# Shaping a nanobody against a bacterial sigma factor

The starting design is a nanobody (VHH) set against a mostly helical patch on an RNA polymerase sigma factor from Bdellovibrionales. The target sequence may represent just one domain of that protein.

Target: MNDLSDEDLLIKLSEGERKALDILYLRHSGRVLSYALKRRLSQERAEDLLQIVFLQIYRKKHLYDPKHSALAWIYVITRSELKDYRNREIKDFLEWDDSLSQTDESAPIIEEKDEADALLKDLKPREQEVLRLRYLDEMEYNEIAALLQESESNIRQIVSRSLKFLRGQKPKGASK

Starting nanobody: EVQLVESGGGLVQAGGSLRLSCVASGIIIGDRIMAWYRQPPGNERDWVATIFFSATDYADSVKGRFTVSRDNAKNTLYLQMNSLEPEDTATYYCWDDDTKIWGQGTLVTVSS

In silico complex, binder last:
């Protein structure tokens, strides 16, 4: 079982082979933990998130589509769970400061997706998707290639051309 | 021999609380995926809660009222049930994912 691909391990997990989850955990816990820490979770919260992510993989194992990259699917779950963490933290902070806030219905929710949407709006949808996977989800080029059914070389070219396009659209003296 | 033995069920008034226990023997429950299920009278077995390490997930019908936990020193899985409703009436089962073993169940009856 340790020689199986991540995709085959998710298939085995969906068939009831619990040990497949252990192997996926050993392979990818470091990536999930690193992703959380880079987004400023404490060590303890990042470990909690890691456990939640793998519980959700177990719970949702029948929803995995084997035509797509397992690691990309793991990152989708990781991103979703991190978003929930951030939304709860922002809400708790605003509720803590009751005496100063009267914007319960319009309280701001800061989402990294909205900031990325604004930055990438002038790119074609495919180019936006590749840049999000590369820079927001911190995926490796070969993993993006597998997810999108492209060559790794083509993914690298998309990133390079998209970054050139964005730099060419900015006024001189503006920074990214 | 691997065994899971549930206890703590009984008759309780609506709004009350119960704590179910599932004592494991023949395995160490550790960080395993374990779950609680329930079977209401005349119905199929429904998922209630799952635990993996300290991470938990719950059916929508019990979120905020039920808490799954475990005590590795006692090799025991718990289900704390608060704000019980008549629809919580069921036989409750402990389940271990690694062995696919069910406990024998403990009956919970919630009267209005």
């Amino acid at each position: 079982m340790n020689d199986l691909s991540d995709e085959d391990l998710l298939i085995k997990l969906s068939e009831g082979e619990r040990k497949a989850l252990d192997i996926l955990y050993l392979r990818h816990s470091g990536r999930v933990l690193s992703y959380a820490l880079k987004r400023r979770l404490s060590q303890e919260r990042a470990e909690d998130l890691l456990q939640i992510v793998f519980l959700q993989i177990y719970r949702k194992k029948h929803l995995y589509d084997p035509k797509h990259s397992a690691l990309a699917w793991i990152y989708v779950i990781t991103r979703s769970e991190l978003k929930d963490y951030r939304n709860r933290e922002i809400k708790d902070f605003l509720e803590w400061d009751d005496s100063l806030s009267q914007t319960d219905e319009s309280a701001p929710i800061i989402e990294e997706k909205d900031e990325a949407d604004a930055l990438l709006k002038d790119l074609k949808p495919r180019e936006q998707e590749v840049l999000r996977l590369r820079y927001l989800d911190e995926m490796e080029y070969n993993e993006i290639a597998a997810l999108l059914q492209e060559s790794e070389s083509n993914i690298r070219q998309i990133v390079s051309r998209s970054l050139k396009f964005l730099r060419g659209q900015k006024p001189k003296g503006a920074s990214k | 021999e691997v065994q899971l033995v549930e206890s703590g069920g009984g008759l309780v008034q609506a709004g009350g609380s119960l704590r179910l226990s599932c004592v494991a023997s023949g395995i160490i429950i550790g960080d395993r995926i374990m779950a609680w299920y329930r079977q209401p009278p005349g119905n199929e077995r429904d998922w209630v809660a799952t635990i993996f390490f300290s991470a938990t997930d719950y059916a929508d019908s019990v979120k905020g009222r039920f808490t799954v936990s475990r005590d590795n020193a006692k090799n025991t899985l718990y289900l704390q049930m608060n704000s019980l409703e008549p629809e919580d009436t069921a036989t409750y089962y402990c389940w271990d994912d690694d062995t696919k073993i069910w406990g024998q169940g403990t009956l919970v009856t919630v009267s209005s």

Numbering runs sequentially along each chain, not by an antibody scheme. All structures here are computed, and each change's effect is inferred from a prediction rather than measured.

The nanobody's CDR2 lies along the target helix spanning Q51 to R59, with binder F52 against target Y25, F54 and L55. Binder D57 and framework W47 meet target R59. Nearby, I33 in CDR1 touches target R18 and Y58, while D97 and D98 in CDR3 form salt bridges with that same arginine. This design is our initial running best.

## Round 1: Positions 52 and 97

Two binder swaps come together, F to V at position 52 and D to E at position 97. F52 rests on target Y25, F54 and L55. D97 lies against target R18 and Y58, with a salt bridge to the arginine and a hydrogen bond to the tyrosine.

The pair is predicted to impair binding severely, and the variant has no reliable placement on the target. Valine gives up a broad ring and glutamate pushes the charge farther out, so either could be responsible.

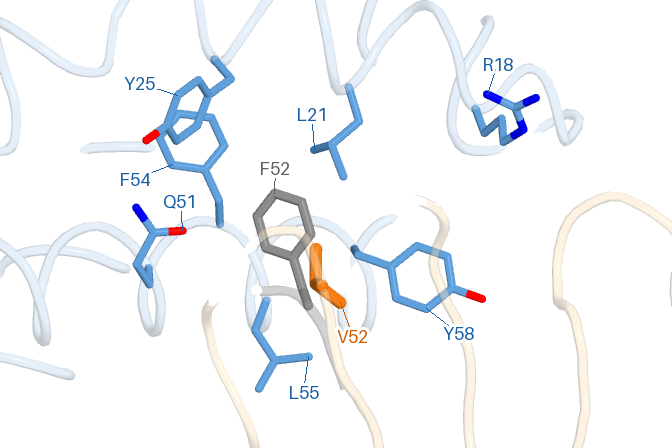
F to V at binder position 52, near target Y25, F54 and L55, with the old side chain gray, the new one orange and target residues blue. Each close-up shows one of several predicted models, with close polar atoms joined by dashes; the discussion ignores those that don't recur across predictions.

## Round 2: Positions 50 and 100

The swaps are T to D at position 50 and K to H at position 100. Binder T50 touches target L55, and binder K100 hydrogen-bonds to the backbone of target G16.

Again the prediction is for greatly impaired binding, with no dependable pose. Aspartate puts a charge beside a leucine, and histidine may fall short of the backbone, but the two effects cannot be separated.

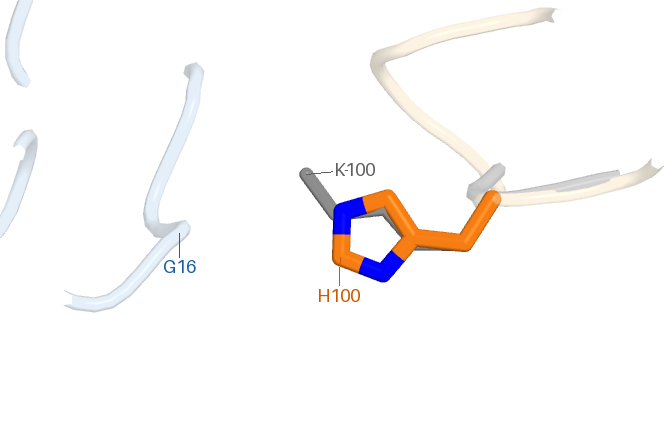
K to H at binder position 100, overlaid on the earlier pose, with target G16.

## Round 3: Position 95

Next is W to H at position 95, in CDR3, where the tryptophan only grazes target Y58.

This swap is predicted to impair binding, and the pose becomes uncertain. So faint a contact does not explain the result. The large ring may help support the nanobody's own loops.

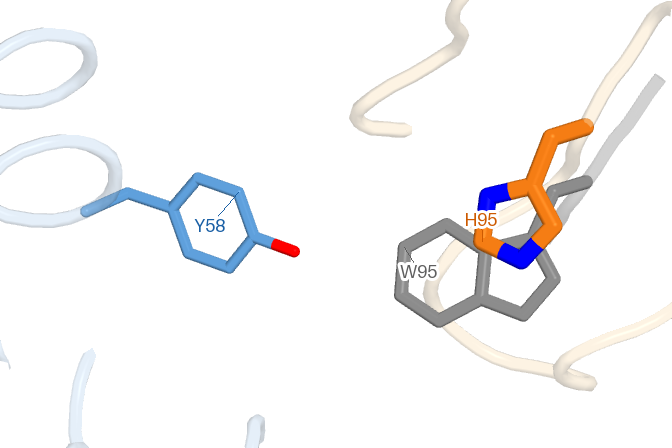
W to H at binder position 95, with target Y58.

## Round 4: Position 97

Here the swap is D to G at position 97, alone. The aspartate engages both R18 and Y58 on the target.

Predicted binding is badly impaired, and no trustworthy complex emerges. Glycine has no side chain for packing, hydrogen bonding or charge pairing, and it may also loosen CDR3.

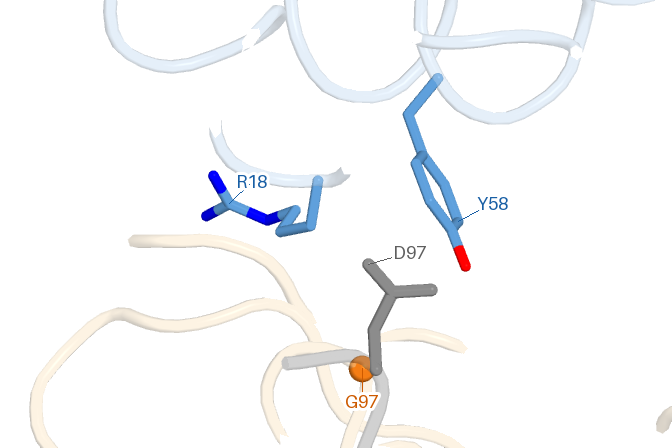
D to G at binder position 97, overlaid on the earlier pose, with target R18 and Y58.

## Round 5: Position 53

This round tries F to R at position 53, in CDR2. The phenylalanine leans on target Q51.

The swap is predicted to improve binding, and the variant becomes the running best. R53 keeps the contact with target Q51 and also reaches target Y25. Arginine's long stem and flat, charged tip probably suit a site between a polar amide and an aromatic ring. The gain comes even though binder S54 loses its hydrogen bonds to target Q51 and binder D97 no longer packs against target R18.

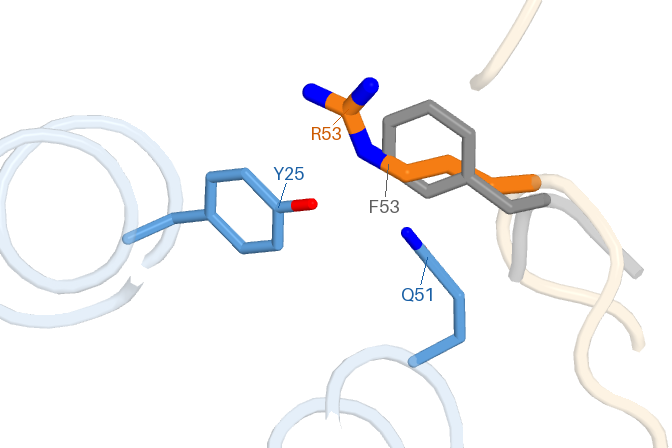
F to R at binder position 53, with target Y25 and Q51.

## Round 6: Position 55

With R53 in place, we come to A to N at position 55. The binder's alanine nestles against target Q51, I52 and L55.

A steep impairment of binding is predicted, without a settled pose. The methyl group sits close to a largely nonpolar helix face, where asparagine is probably too bulky, too polar or both.

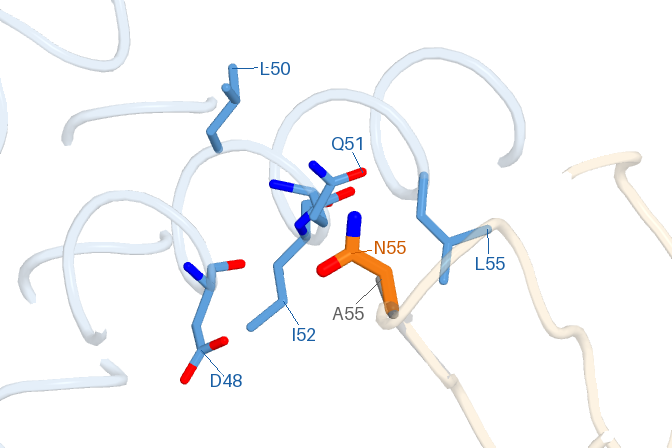
A to N at binder position 55, overlaid on the earlier pose, with target Q51, I52 and L55.

## Round 7: Position 100

The swap is K to Q at position 100, replacing the lysine that hydrogen-bonds to the backbone of target G16.

On its own, this is predicted to impair binding heavily, and the nanobody's placement is unreliable. Glutamine can donate a hydrogen bond but, like the earlier histidine, lacks lysine's reach and steady positive charge. Either property could matter here.

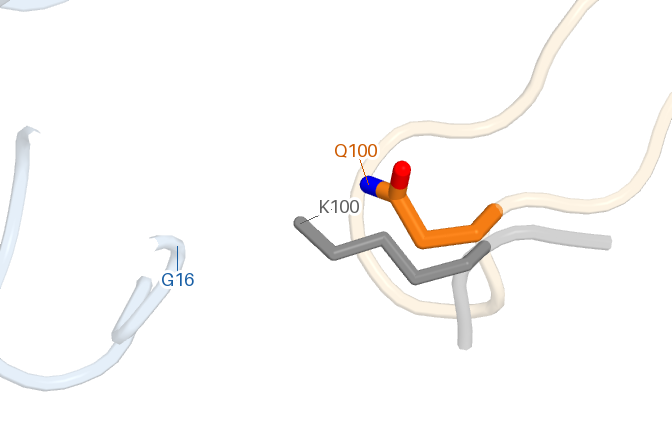
K to Q at binder position 100, with target G16.

## Round 8: Position 53

Now comes R to A at position 53, where the arginine lies across target Y25 and Q51.

Alanine is predicted to impair binding sharply, leaving no firm pose. A methyl group presumably cannot span the distance to those two residues.

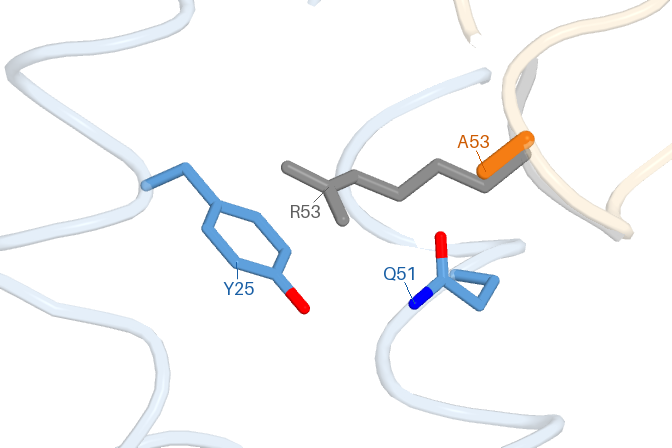
R to A at binder position 53, with target Y25 and Q51.

## Round 9: Position 53

The same arginine, still against target Y25 and Q51, undergoes another swap: R to L at position 53.

Binding is predicted to be impaired, though less than with alanine, and the pose is again doubtful. Leucine supplies some bulk, but it lacks the flat group that arginine and phenylalanine share, as well as arginine's length and polarity. Reach and shape seem to count here.

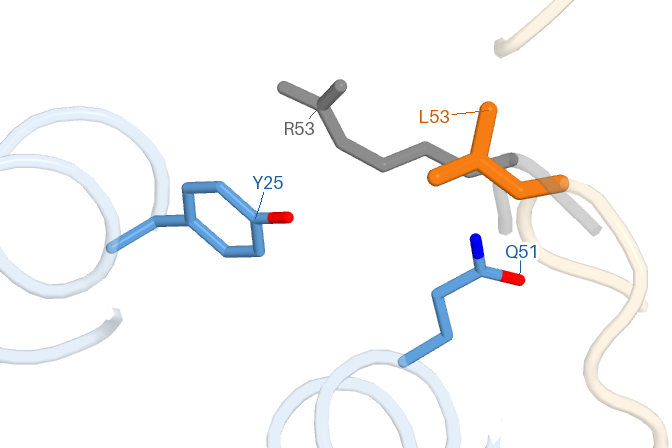
R to L at binder position 53, with target Y25 and Q51.

## Round 10: Position 52

This time it is F to E at position 52. In the running best, the binder's phenylalanine sits on target F54 and L55.

The prediction is a major impairment of binding, with no credible docked arrangement. Burying a carboxylate against these hydrophobic residues would mean shedding water with little in return, which likely accounts for the loss.

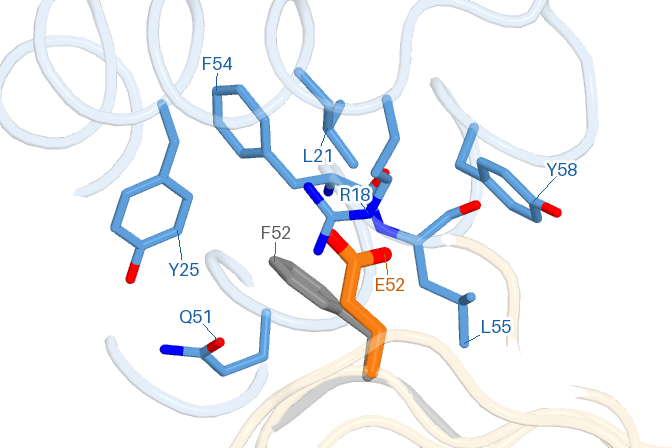
F to E at binder position 52, overlaid on the earlier pose, with target Y25, F54 and L55.

## Round 11: Position 50

The swap here is T to Q at position 50, whose threonine contacts target L55.

Glutamine is predicted to impair binding greatly, and the complex is poorly defined. Threonine is compact and offers the leucine a methyl group. Glutamine, like the aspartate tried earlier, presents a wholly polar tip, and its length may add crowding.

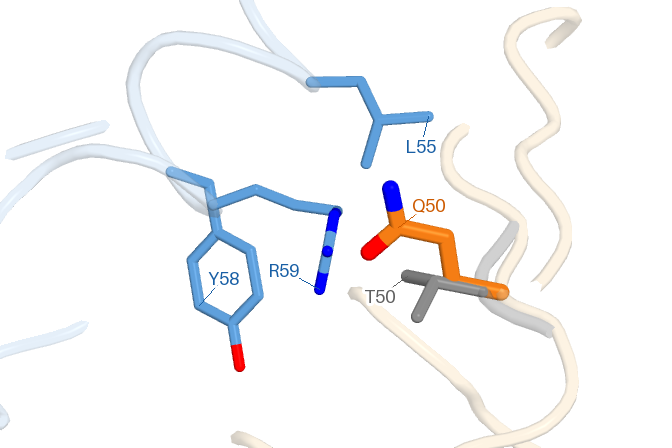
T to Q at binder position 50, overlaid on the earlier pose, with target L55, Y58 and R59.

## Round 12: Positions 52 and 54

We have F to T at position 52 together with S to N at position 54. Binder F52 covers target F54 and L55, while binder S54 now only brushes target Q51.

Together they are predicted to impair binding severely, and no stable placement is found. Trading the ring for a small polar side chain is a plausible cause, although asparagine's share is unknown.

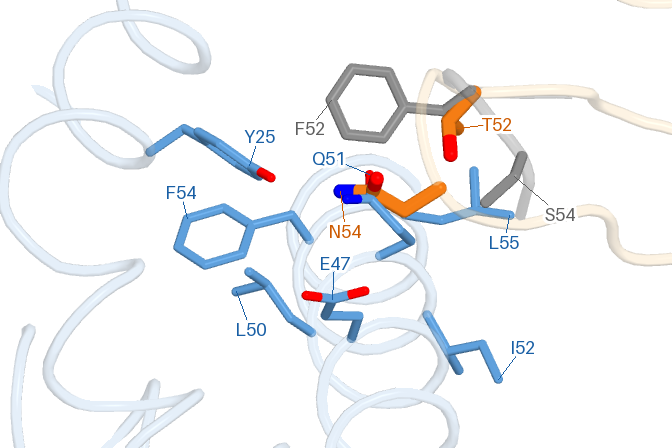
F to T at binder position 52 and S to N at 54, overlaid on the earlier pose, with target Q51, F54 and L55.

## Round 13: Positions 52 and 57

This pair is F to L at position 52 and D to P at position 57. Binder F52 meets target F54 and L55. Binder D57 touches target L55, hydrogen-bonds to Q56 and forms a salt bridge with R59.

The combination is predicted to impair binding by a wide margin, with the pose unresolved. Proline cannot make those polar bonds and may distort the backbone, so we cannot tell whether leucine alone would be tolerated.

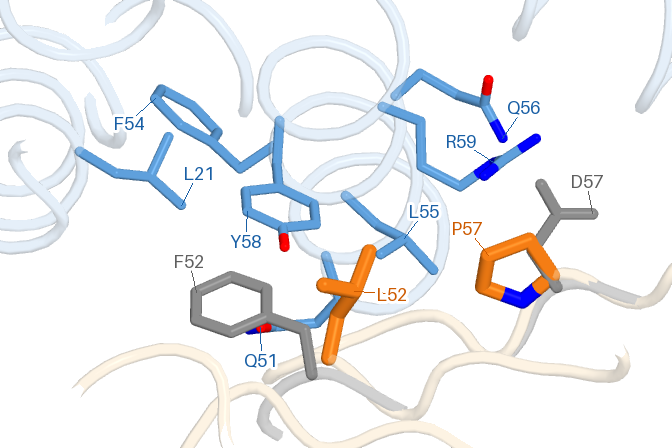
F to L at binder position 52 and D to P at 57, overlaid on the earlier pose, with target F54, L55, Q56 and R59.

## Round 14: Positions 52 and 54

The swaps are F to W at position 52 and S to K at position 54. As before, the phenylalanine lies on target F54 and L55, and the serine scarcely meets target Q51.

These are predicted to improve binding, and both join R53 in the running best. Binder W52 spreads over target Y25, Q51, F54 and L55. Binder K54 makes a backbone hydrogen bond to target Q51, and binder R53 gains a hydrogen bond to target Y25. The larger ring plausibly covers the hydrophobic patch better, but neither swap can take the credit alone.

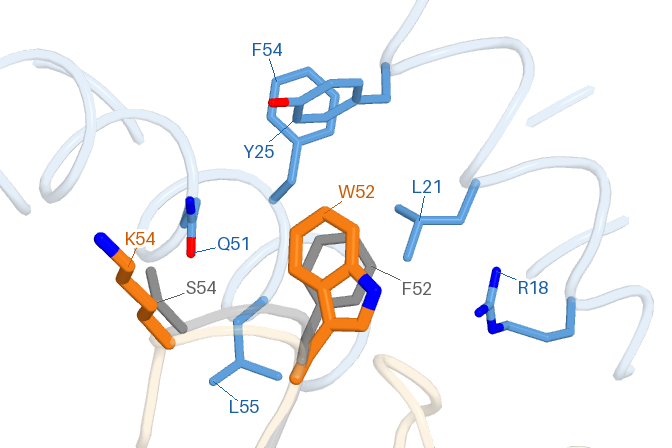
F to W at binder position 52 and S to K at 54, with target Y25, Q51, F54 and L55.

## Round 15: Position 33

In CDR1 the swap is I to V at position 33. The isoleucine rests against target R18 and Y58.

It is predicted to improve binding substantially, so V33 is carried into the running best. Valine touches the same two residues, and binder W52 now also reaches target L21. Meanwhile, binder R53 loses its hydrogen bond to target Y25, and binder D97 loses its salt bridge to target R18. Removing one carbon may let the tryptophan settle more closely, though the contacts only partly explain so large a gain.

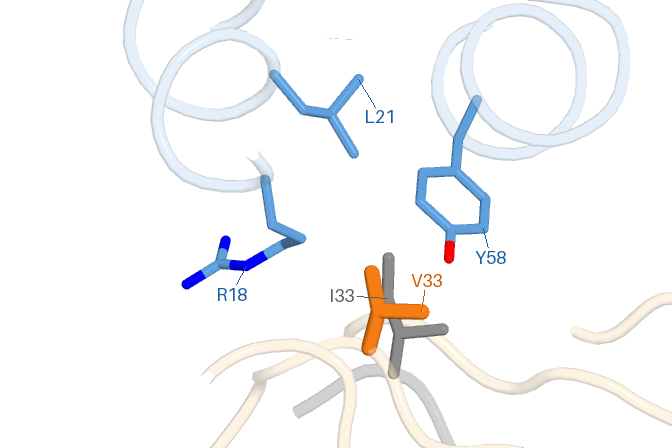
I to V at binder position 33, with target R18, L21 and Y58.

## Round 16: Position 30

The swap is G to S at position 30, a CDR1 residue with no consistent contact with the target.

Predicted binding is essentially unchanged, and the running best keeps its glycine. Serine makes no lasting contact either, probably because this position lies outside the interface.

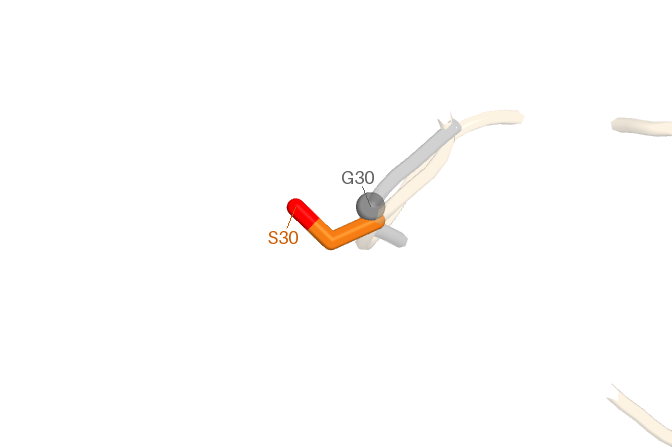
G to S at binder position 30, with no target residue near enough to draw.

## The overall best design

The best design comes from round 15 and differs from the start at V33, W52, R53 and K54. Its interface is confidently modelled, and its predicted binding is much improved.

Final nanobody: EVQLVESGGGLVQAGGSLRLSCVASGIIIGDRVMAWYRQPPGNERDWVATIWRKATDYADSVKGRFTVSRDNAKNTLYLQMNSLEPEDTATYYCWDDDTKIWGQGTLVTVSS

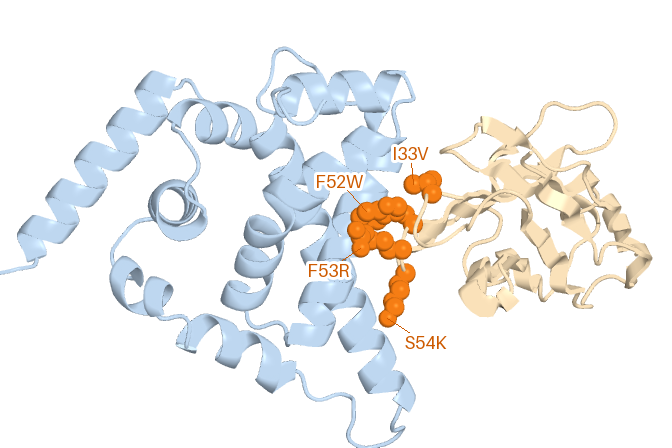
The whole final complex, with the target pale blue, the binder pale orange and side chains that differ from the start as orange spheres.

## What this target wants

The predictions favor a large aromatic at binder position 52, covering target L21, Y25, Q51, F54 and L55. Around it, they favor compact binder residues: valine at 33, threonine at 50 and alanine at 55. Position 53 does best with arginine reaching target Y25 and Q51. Binder K54 contributes a backbone hydrogen bond, so the need for lysine itself is unproven.

Polar contacts frame this core. Binder D57 holds target Q56 and R59, with binder W47 also against R59. Binder D97 packs on target R18 and hydrogen-bonds to Y58, binder D98 pairs with target R18 and K19, and binder K100 reaches the backbone of target G16. Of these, only D97 and K100 are tested singly, and the predictions favor keeping both, along with binder W95.

They disfavor a negative charge at binder position 52, larger polar side chains at 50 and 55, and shorter aliphatic ones at 53. Overall, close fit around the aromatic core appears to matter more than preserving every hydrogen bond or salt bridge.